Mutations in an antibody Fv against UPF0102 protein CMJ74_08295

The target is UPF0102 protein CMJ74_08295, from unclassified Planctomycetaceae.

Target sequence: MQWSWRRFFSSTRTLGQRGEAVAARFLRKKGYRIVARSHRSALGELDLVAVDPRDRRGPTLVFVEVKTRSGHSLGFPEEAVGQKKQLKLGRLALQYLIRYQLSETPSRFDVVAVLWPGDSGKPAVTHFEDAFDWPVDIS

Starting Fv, with heavy and light chains each numbered sequentially: VH: EVQLQQSGAELARPGASVKLSCKASGYTFTDGAIQWVKQRPGQGLEWIGAILTGDGDTRYIQNFKGKATLTADKSSSTAYMQLSSLASEDSAVYYCARTPLNTRSKALAYWGQGTSVTVSS VL: DIVMTQSPASLSMAIGEKVTIRCITSTDIEDLLNWYQQKPGEPPKLLISEAITLQPGVPSRFSSSGYGTDFVFTIENMLSEDVADYYCLQSKKLPYTFGGGTKLEIK

Predicted complex (target, then binder):
């Protein structure tokens, strides 16, 4: 279906987009700088790209996967990202680093989980730093 | 790199029309929108309207309905704005700006250099 | 249409001082507020999108915060190169609307 005015210029947000906005504000309050949101390429989308200025390696690029849920989830804090998704995120991150000539900058992968428990409107946010390593066989 | 090259300065008489151009390069012209902005000397920015370059759909702020007409030519990757029935208040710099198809912010991220229009009475 | 109230209209600051500019919207725009810098003779330049997202190449002394209707733009440690006009833009609902602008000068 082709894009129309209502679809292209609509700013109505999905639950996932709302979760991304919450995650971005959360990281900003932690002192991170947000440098990209919903960064898209032919390979897919990076949810957030941030800079952690206080990482022990100095200012560090952080590729953030945002997991959003609603309702009364019983799950433990979910940091796990499946191997297939980790490979995809690794390829996206590498493409980002090459495009912006940042291959020498320290980088890592984080997960932010956002849970809306109900009508209170107050989400619970859990941040998993270094949630997974760079995939070994990325090309 | 994304570039928007706008046409040169226009000098017009009251009541005339001018057609400003905005030639795009460095991206797929039909992916997204071209938006137009007016700035009178020493004044702020005023949004005029936008065109979806893929299908030609347009939207205008009320003040520019009937004043501005937005079109696009896919074969030359060029957007146009025609200003009709020119009056002294139409003397301004006019900018075009690109909004990519898949941005959530819809921000005017890439700007042309502006075209000055002077209407002399 | 969404009314954007930007303040102050002009501001004189010394080098090294903190600059604060506010933008208040007539309706809730979530975080769909963008900040532009414009130097004389140049087009506007996007500095910050979606309230907090710093654009590539923009120095980290620039920042912004806010959600809903009340937004704040900040320059830490003002430099002479920051002399410009600054505008907020809401991109929540058509027609998009700019704030009235803030002229920033050296004291």
């Amino acid at each position: 279906m082709q894009w129309s005015w209502r679809r292209f210029f609509s700013s109505t947000r999905t639950l996932g987009q709302r979760g991304e906005a919450v995650a971005a504000r959360f990281l900003r309050k932690k002192g991170y700088r947000i440098v990209a949101r919903s960064h898209r390429s032919a390979l897919g989308e990076l949810d957030l790209v941030a800079v952690d200025p206080r990482d022990r390696r100095g200012p560090t690029l952080v590729f953030v996967e945002v997991k959003t849920r609603s309702g009364h989830s019983l799950g433990f804090p979910e940091e796990a990202v499946g191997q297939k998704k980790q490979l995809k995120l690794g390829r996206l991150a590498l493409q980002y680093l090459i495009r912006y000539q940042l291959s020498e900058t320290p980088s890592r992968f984080d997960v932010v989980a956002v849970l809306w428990p109900g009508d209170s409107g107050k989400p619970a946010v859990t941040h998993f730093e270094d949630a997974f390593d760079w995939p070994v066989d990325i090309s | 790199e994304v570039q928007l090259q706008q046409s040169g300065a226009e000098l017009a008489r009251p009541g005339a029309s001018v057609k400003l151009s905005c030639k795009a390069s460095g991206y797929t012209f039909t992916d997204g929108a071209i938006q137009w902005v007016k700035q009178r000397p020493g004044q702020g920015l005023e949004w005029i309207g936008a065109i979806l370059t893929g299908d030609g759909d347009t939207r205008y702020i009320q003040n520019f309905k009937g004043k501005a007409t937005l079109t696009a030519d896919k074969s030359s990757s060029t957007a146009y704005m025609q200003l009709s029935s020119l009056a002294s208040e139409d003397s301004a710099v006019y900018y075009c700006a690109r909004t990519p198809l898949n941005t959530r912010s819809k921000a005017l991220a890439y700007w042309g250099q502006g075209t000055s229009v002077t209407v002399s009475s | 249409d969404i009314v954007m109230t930007q303040s102050p209209a002009s501001l004189s600051m010394a080098i090294g001082e903190k600059v604060t500019i506010r933008c208040i919207t007539s309706t809730d725009i979530e975080d769909l507020l963008n900040w532009y810098q414009q130097k004389p003779g140049e087009p506007p330049k996007l500095l910050i999108s979606e309230a907090i997202t710093l654009q590539p190449g923009v120095p980290s002394r620039f920042s912004s915060s806010g959600y809903g209707t009340d937004f704040v733009f900040t320059i830490e440690n003002m430099l002479s190169e920051d002399v410009a006009d600054y505008y907020c833009l809401q991109s929540k609902k058509l027609p998009y609307t700019f704030g009235g602008g803030t002229k920033l000068e050296i004291k």

All structures and binding effects here are computed rather than measured, and they may be mistaken.

Design 1. Heavy D57S + R59T, made on the starting Fv as the reference. Asp57 and Arg59, both in CDR-H2, lie against Trp5 in a helix near the target's N-terminus. The predicted effect is negative, and the reference stays. The variant cannot be placed reliably on the target, so its contacts are unknown. Both replacements are smaller and uncharged and may cover the indole ring less well, though the pair does not show which matters.

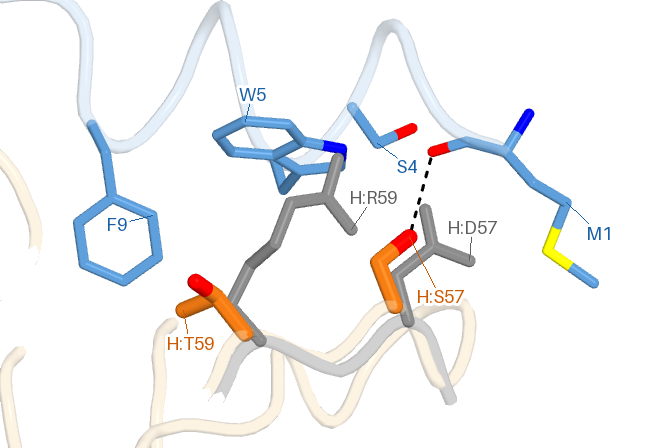
Heavy D57S + R59T near target Ser4, Trp5 and Phe9, with old side chains in gray, new ones in orange and target residues in blue. Only one of the repeated predictions is pictured each time, with dashes for its possible hydrogen bonds; a bond that most other predictions lack is treated as absent in the text.

Design 2. Light Y96I. Tyr96 in CDR-L3 rests against target Phe9, on the same helix as Trp5. This mutation has a negative predicted effect and is dropped. No dependable binding pose emerges. Isoleucine is hydrophobic, but its short, branched shape may fit this spot poorly; that falls short of showing that an aromatic ring is required.

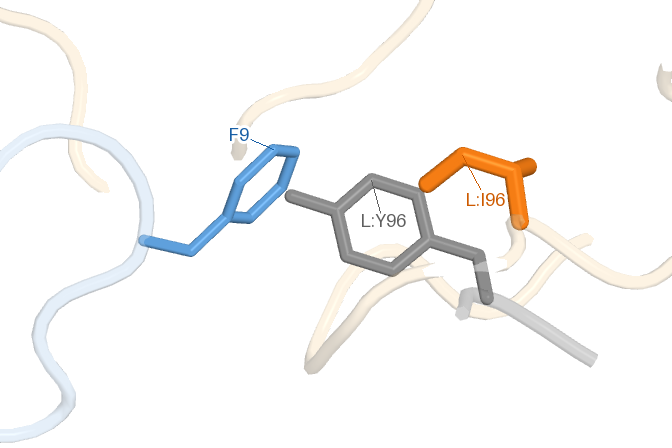
Light Y96I beside target Phe9.

Design 3. Light T53S. Thr53 in CDR-L2 sits along a target strand, touching Ile34, Val35 and Ala36. The predicted effect is negative, so threonine stays. The model no longer settles on an arrangement for the complex. Serine keeps the hydroxyl and lacks only the methyl group, which suggests that this methyl makes a useful fit against the nonpolar stretch of strand.

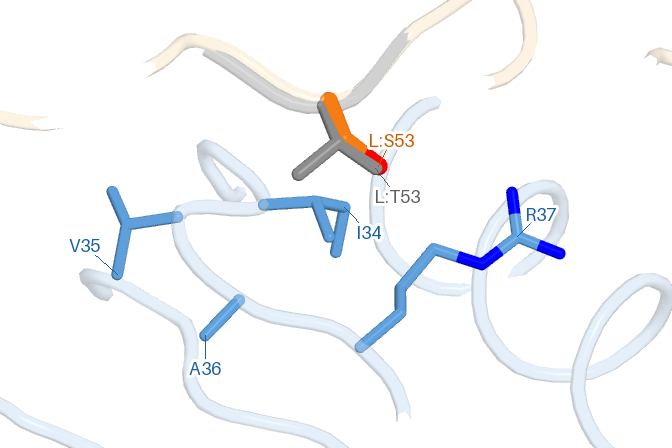
Light T53S, overlaid on the reference pose, with target Ile34, Val35, Ala36 and Arg37.

Design 4. Heavy K106W + light I52D. Heavy Lys106 in CDR-H3 hydrogen-bonds to the backbone of target Phe8 and touches Phe9. Light Ile52 in CDR-L2 nestles among target Ala24, Arg28 and Ile34, where a helix meets the strand. Together the mutations give a negative predicted effect, and neither is kept. The pose becomes uncertain. Tryptophan replaces a flexible hydrogen-bond donor with a bulky ring, while aspartate puts a charge where a hydrocarbon side chain fitted. Either could be responsible.

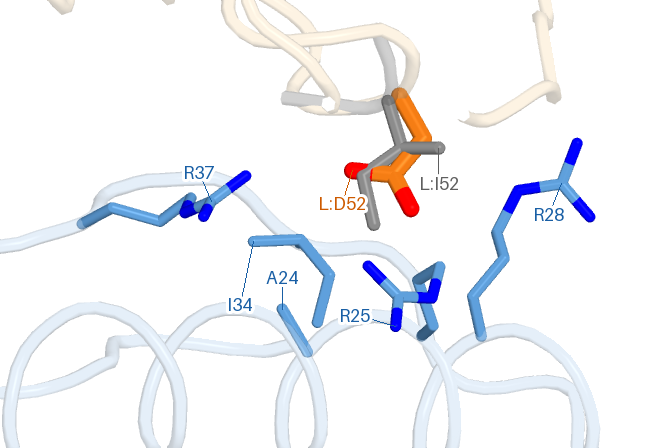
Light I52D, overlaid on the reference pose, with target Ala24, Arg25, Arg28, Ile34 and Arg37.

Design 5. Light T53I + Y96A. Thr53 contacts the target strand from Ile34 to Ala36, and Tyr96 contacts target Phe9. Relative to the reference, the predicted effect is negative, and both are discarded. There is no trustworthy pose to inspect. With serine also unfavorable, position 53 may need threonine's particular size and hydroxyl, but the simultaneous loss of the Tyr96 ring prevents a firm conclusion.

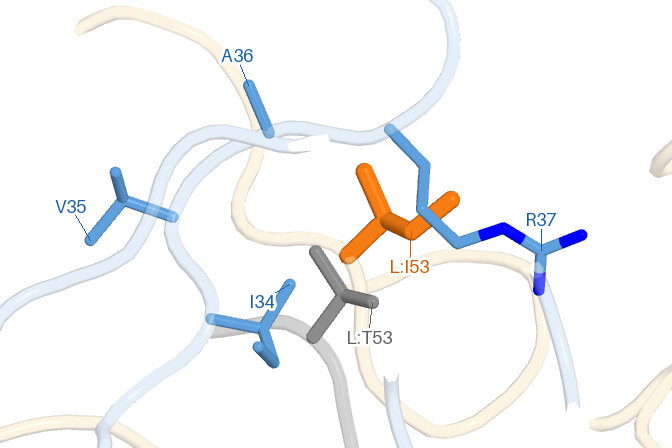
Light T53I beside target Ile34, Val35, Ala36 and Arg37.

Design 6. Heavy T99L + light E50Q. Heavy Thr99 in CDR-H3 only grazes target Phe8. Light Glu50 in CDR-L2 lies against target Arg37, forming a salt bridge and a hydrogen bond involving the backbone. The predicted effect comes out negative, leaving the reference unchanged. The variant's position on the target is unresolved. Glutamine has nearly the shape of glutamate but cannot form a salt bridge, so lost charge is a plausible cause. Crowding by the larger leucine is also possible.

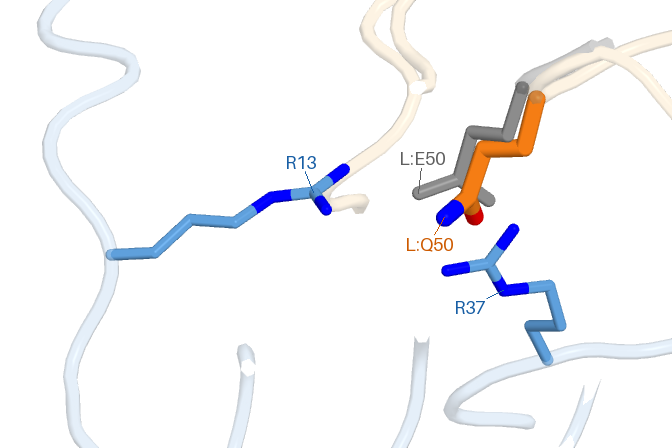
Light E50Q, overlaid on the reference pose, with target Arg13 and Arg37.

Design 7. Heavy L52N + light E50Y. Heavy Leu52 in CDR-H2 touches the target's aromatic cluster of Trp5, Phe8 and Phe9, and light Glu50 pairs with target Arg37. This pair is set aside, as its predicted effect is negative. The model offers no reliable complex. Asparagine presents a polar amide to hydrophobic rings, and tyrosine, like glutamine before it, removes the charge facing Arg37. Both are plausible costs that this design cannot separate.

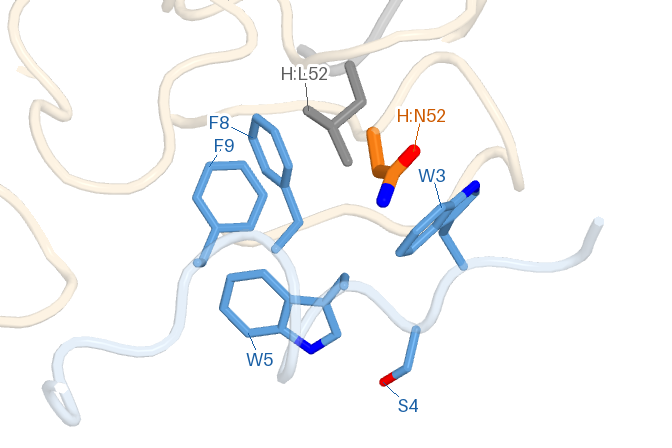
Heavy L52N with target Trp3, Ser4, Trp5, Phe8 and Phe9.

Design 8. Heavy R104E. Arg104 in CDR-H3 makes only marginal contact with target Gln17. The charge reversal has a negative predicted effect, and arginine is retained. No convincing pose is found, and the faint original contact does not explain the result. One possibility is repulsion from nearby target Glu20 and Glu45: a surface rich in arginine need not welcome an acid everywhere.

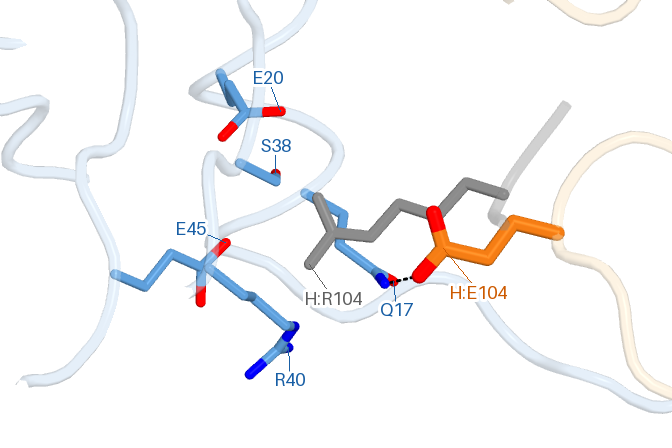
Heavy R104E with target Gln17, Glu20, Ser38, Arg40 and Glu45.

Design 9. Heavy N102H + light L54F. Heavy Asn102 in CDR-H3 touches target Arg40 and shares a backbone-mediated hydrogen bond with it. Light Leu54 in CDR-L2 forms a backbone-to-backbone hydrogen bond with target Ile34. The predicted effect is strongly positive, and this design becomes the reference.

His102 still touches Arg40, though without the hydrogen bond. Phe54 keeps the bond to Ile34 and adds contact with target Arg33. Light Val58 gains a backbone-mediated hydrogen bond to Arg33, while light Ser60 loses touch with it. At the aromatic cluster, heavy Lys106 shifts its packing from Phe9 to Phe8, and heavy Ala33 loses Phe9. A phenyl ring offers a broad face to an arginine side chain and may steady the pairing along the strand, but the gain belongs to the two mutations jointly.

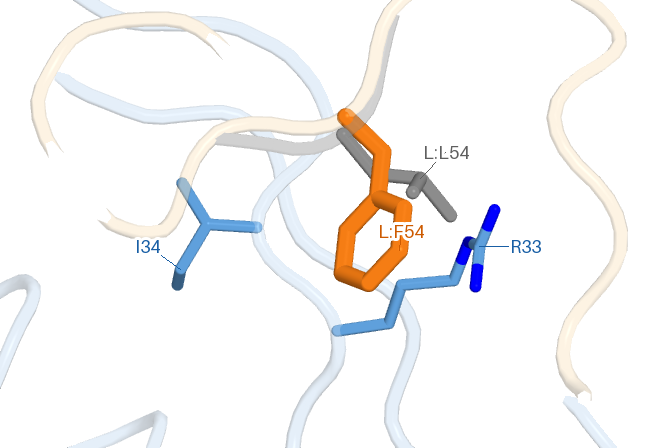
Light L54F beside target Arg33 and Ile34.

Design 10. Heavy G54N + light Y96K. In the new reference, heavy Gly54 in CDR-H2 just brushes target Trp5, and light Tyr96 is only lightly in contact with target Phe9. Here the predicted effect is negative, so design 9 remains the reference. Asn54 finds no consistent partner, while Lys96 lies against Phe9. Heavy Asp57 gains a hydrogen bond to Trp5, and heavy Arg104 gains one to target Ser38 while moving away from the like charge of Arg13. These apparently helpful contacts do not explain the outcome. Placing lysine's charge in a hydrophobic site, or losing glycine's backbone freedom, may outweigh them.

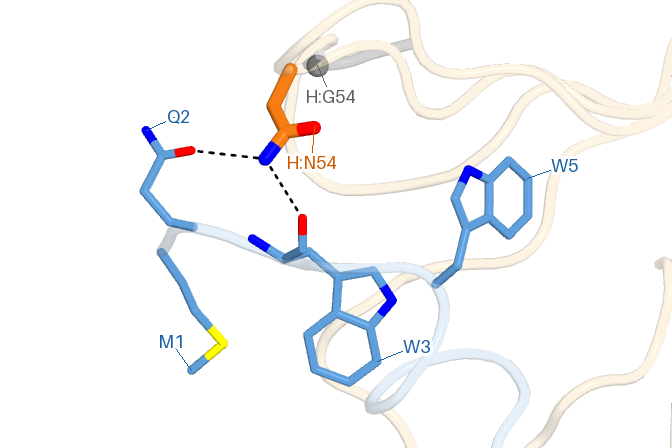
Heavy G54N with target Met1, Gln2, Trp3 and Trp5.

Design 11. Light D31W + T53D. Asp31 in CDR-L1 forms salt bridges with target Arg13 and Arg37, and Thr53 now touches the strand from Ile34 through Arg37. The predicted effect is strongly negative, and neither mutation goes forward. The complex can no longer be modelled with confidence. Tryptophan removes the acid between the arginines, and aspartate puts a charge against a mostly nonpolar stretch. The new acid does not appear to substitute for the lost one, although the individual costs are unknown.

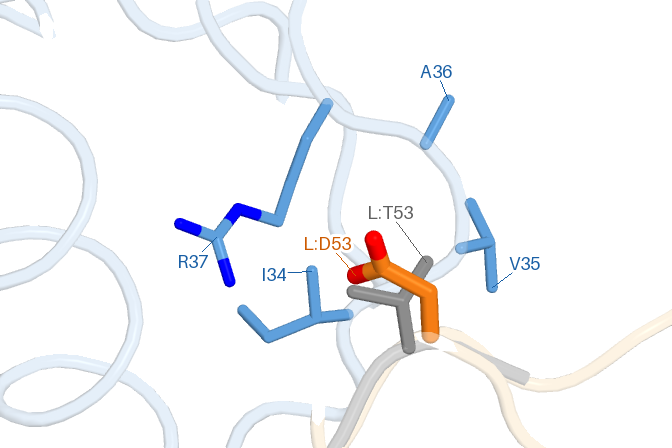
Light T53D, overlaid on the reference pose, with target Ile34, Val35, Ala36 and Arg37.

Design 12. Heavy A33P. Ala33 in CDR-H1 touches target Phe8. With a positive predicted effect, this design takes over as the reference. Pro33 reaches both Phe8 and Phe9, heavy Gln35 also meets Phe9, and heavy Asp57 hydrogen-bonds to Trp5. In CDR-H3, His102 moves its packing from target Arg40 to His39, Arg104 draws away from Arg13, and Lys106 no longer lies against Phe8. As the only mutation, proline earns the credit. Its ring probably adds nonpolar surface against the phenylalanines and may also stiffen the loop.

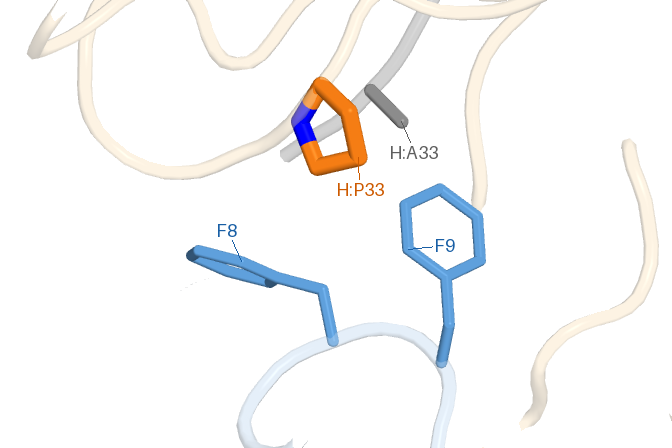
Heavy A33P beside target Phe8 and Phe9.

Design 13. Heavy G32M + light L32F. Heavy Gly32 in CDR-H1 is at the edge of contact with target Phe8, and light Leu32 in CDR-L1 only skims Ser11 and Arg13 in a target loop. The predicted effect is positive, and both mutations enter the reference. Met32 now lies against Phe8, and Phe32 against Ser11 and Arg13. Light Glu30 gains a salt bridge with Arg13, while heavy Ala50 loses contact with Phe9 and light Glu50 loses its backbone-mediated hydrogen bond to Arg37. Both larger side chains seem to fill space that was loosely occupied, though their shares of the gain are unknown.

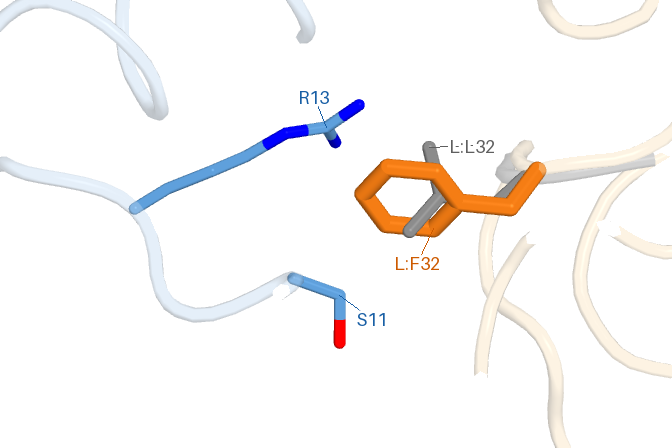
Light L32F beside target Ser11 and Arg13.

Design 14. Light Y96P. In the current reference, Tyr96 again rests against target Phe9. The predicted effect is essentially neutral, and design 13 remains the reference. Pro96 has no persistent target contact, and light Glu50 regains its hydrogen bond to Arg37. The tyrosine contact therefore looks dispensable here, perhaps because heavy Pro33 and Gln35 now help cover Phe9. The earlier substitutions at 96 were made on other references, so either the surrounding residues or the choice of replacement could account for the difference.

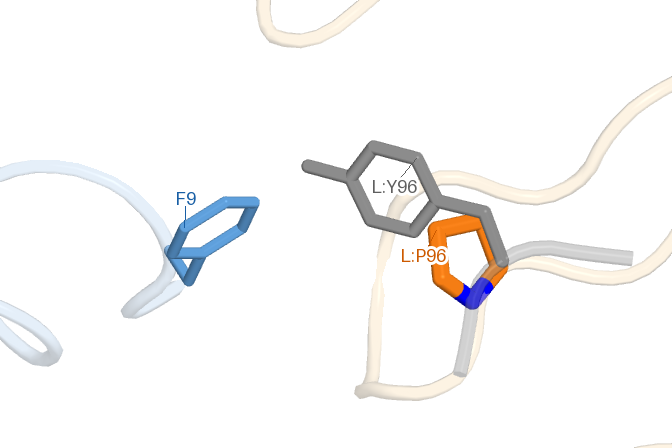
Light Y96P beside target Phe9.

Design 15. Heavy A50K + light D31Q. Heavy Ala50 in CDR-H2 touches target Trp5, and light Asp31 bridges target Arg13 and Arg37. A large negative effect is predicted, and the pair is rejected. The variant has no well-defined pose. Lysine brings a long, charged side chain to a spot that held a methyl group, and glutamine gives up the salt bridges. Both designs that replace Asp31 fare much worse, which points to its charge, but each carries another mutation.

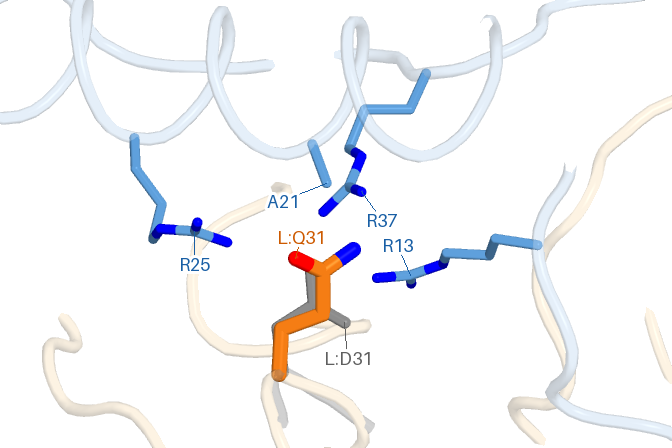
Light D31Q, overlaid on the reference pose, with target Arg13, Ala21, Arg25 and Arg37.

Design 16. Heavy L52F + light F54L. Heavy Leu52 now touches target Trp3, Ser4 and Trp5. Light Phe54, which returns to its starting leucine, lies against target Arg33 and hydrogen-bonds through its backbone to Ile34. The predicted effect is negative, and the reference holds. Phe52 contacts only Trp5. Leu54 keeps the backbone bond but loses Arg33, and light Glu50 loses its salt bridge with Arg37. This fits a useful role for the ring at light 54, though a poorer fit of the rigid phenylalanine at heavy 52 could also account for it.

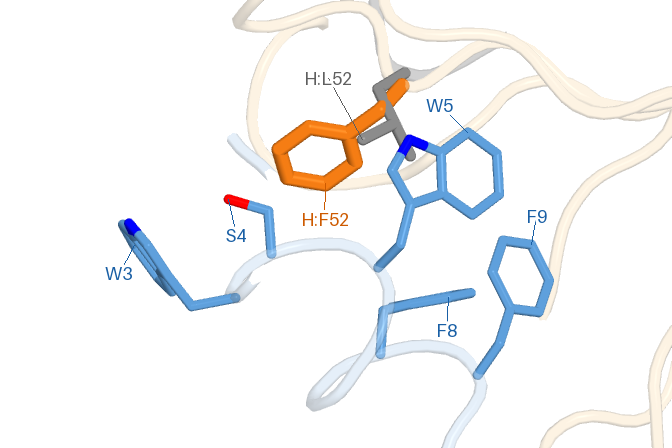
Heavy L52F with target Trp3, Ser4, Trp5, Phe8 and Phe9.

The best design is design 13, carrying heavy G32M + A33P + N102H and light L32F + L54F. Its predicted effect relative to the start is strongly positive, and its interface is modelled with confidence.

Final Fv: VH: EVQLQQSGAELARPGASVKLSCKASGYTFTDMPIQWVKQRPGQGLEWIGAILTGDGDTRYIQNFKGKATLTADKSSSTAYMQLSSLASEDSAVYYCARTPLHTRSKALAYWGQGTSVTVSS VL: DIVMTQSPASLSMAIGEKVTIRCITSTDIEDFLNWYQQKPGEPPKLLISEAITFQPGVPSRFSSSGYGTDFVFTIENMLSEDVADYYCLQSKKLPYTFGGGTKLEIK

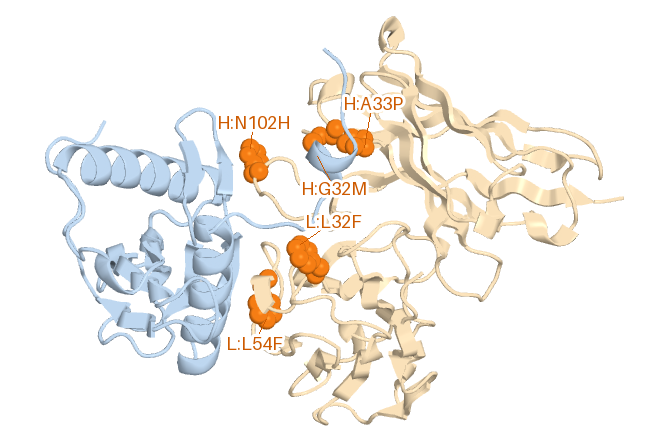
The final complex, with the target in pale blue, the binder in pale orange and side chains that differ from the start as orange spheres.

The predictions favor close, largely nonpolar coverage of target Trp5, Phe8 and Phe9. Heavy Met32 and Pro33 meet the phenylalanines, heavy Ala50, Leu52, Asp57 and Arg59 surround Trp5, and light Leu94 touches both Trp5 and Phe9. Light Tyr96 can give way to proline in the final setting. At target Arg13 and Arg37, the predictions favor acids at light 30, 31 and 50, with the ring of light Phe32 alongside Arg13.

Along the target strand from Arg33 to Ala36, they favor hydrophobic Ile52, threonine at 53 and aromatic Phe54 on the light chain, with a backbone hydrogen bond to Ile34. In the final model, heavy His102 meets target His39, Arg40 and Arg99, heavy Arg104 pairs with Glu45, and heavy Lys106 hydrogen-bonds to the backbone of Phe8 and Ser10.

The predictions argue against removing the acids that face Arg13 and Arg37, putting new charges into the nonpolar contacts, replacing light Thr53, or reversing the charge at heavy 104. Much of this rests on paired mutations; only the gain from heavy A33P and the losses from light Y96I, light T53S and heavy R104E are isolated.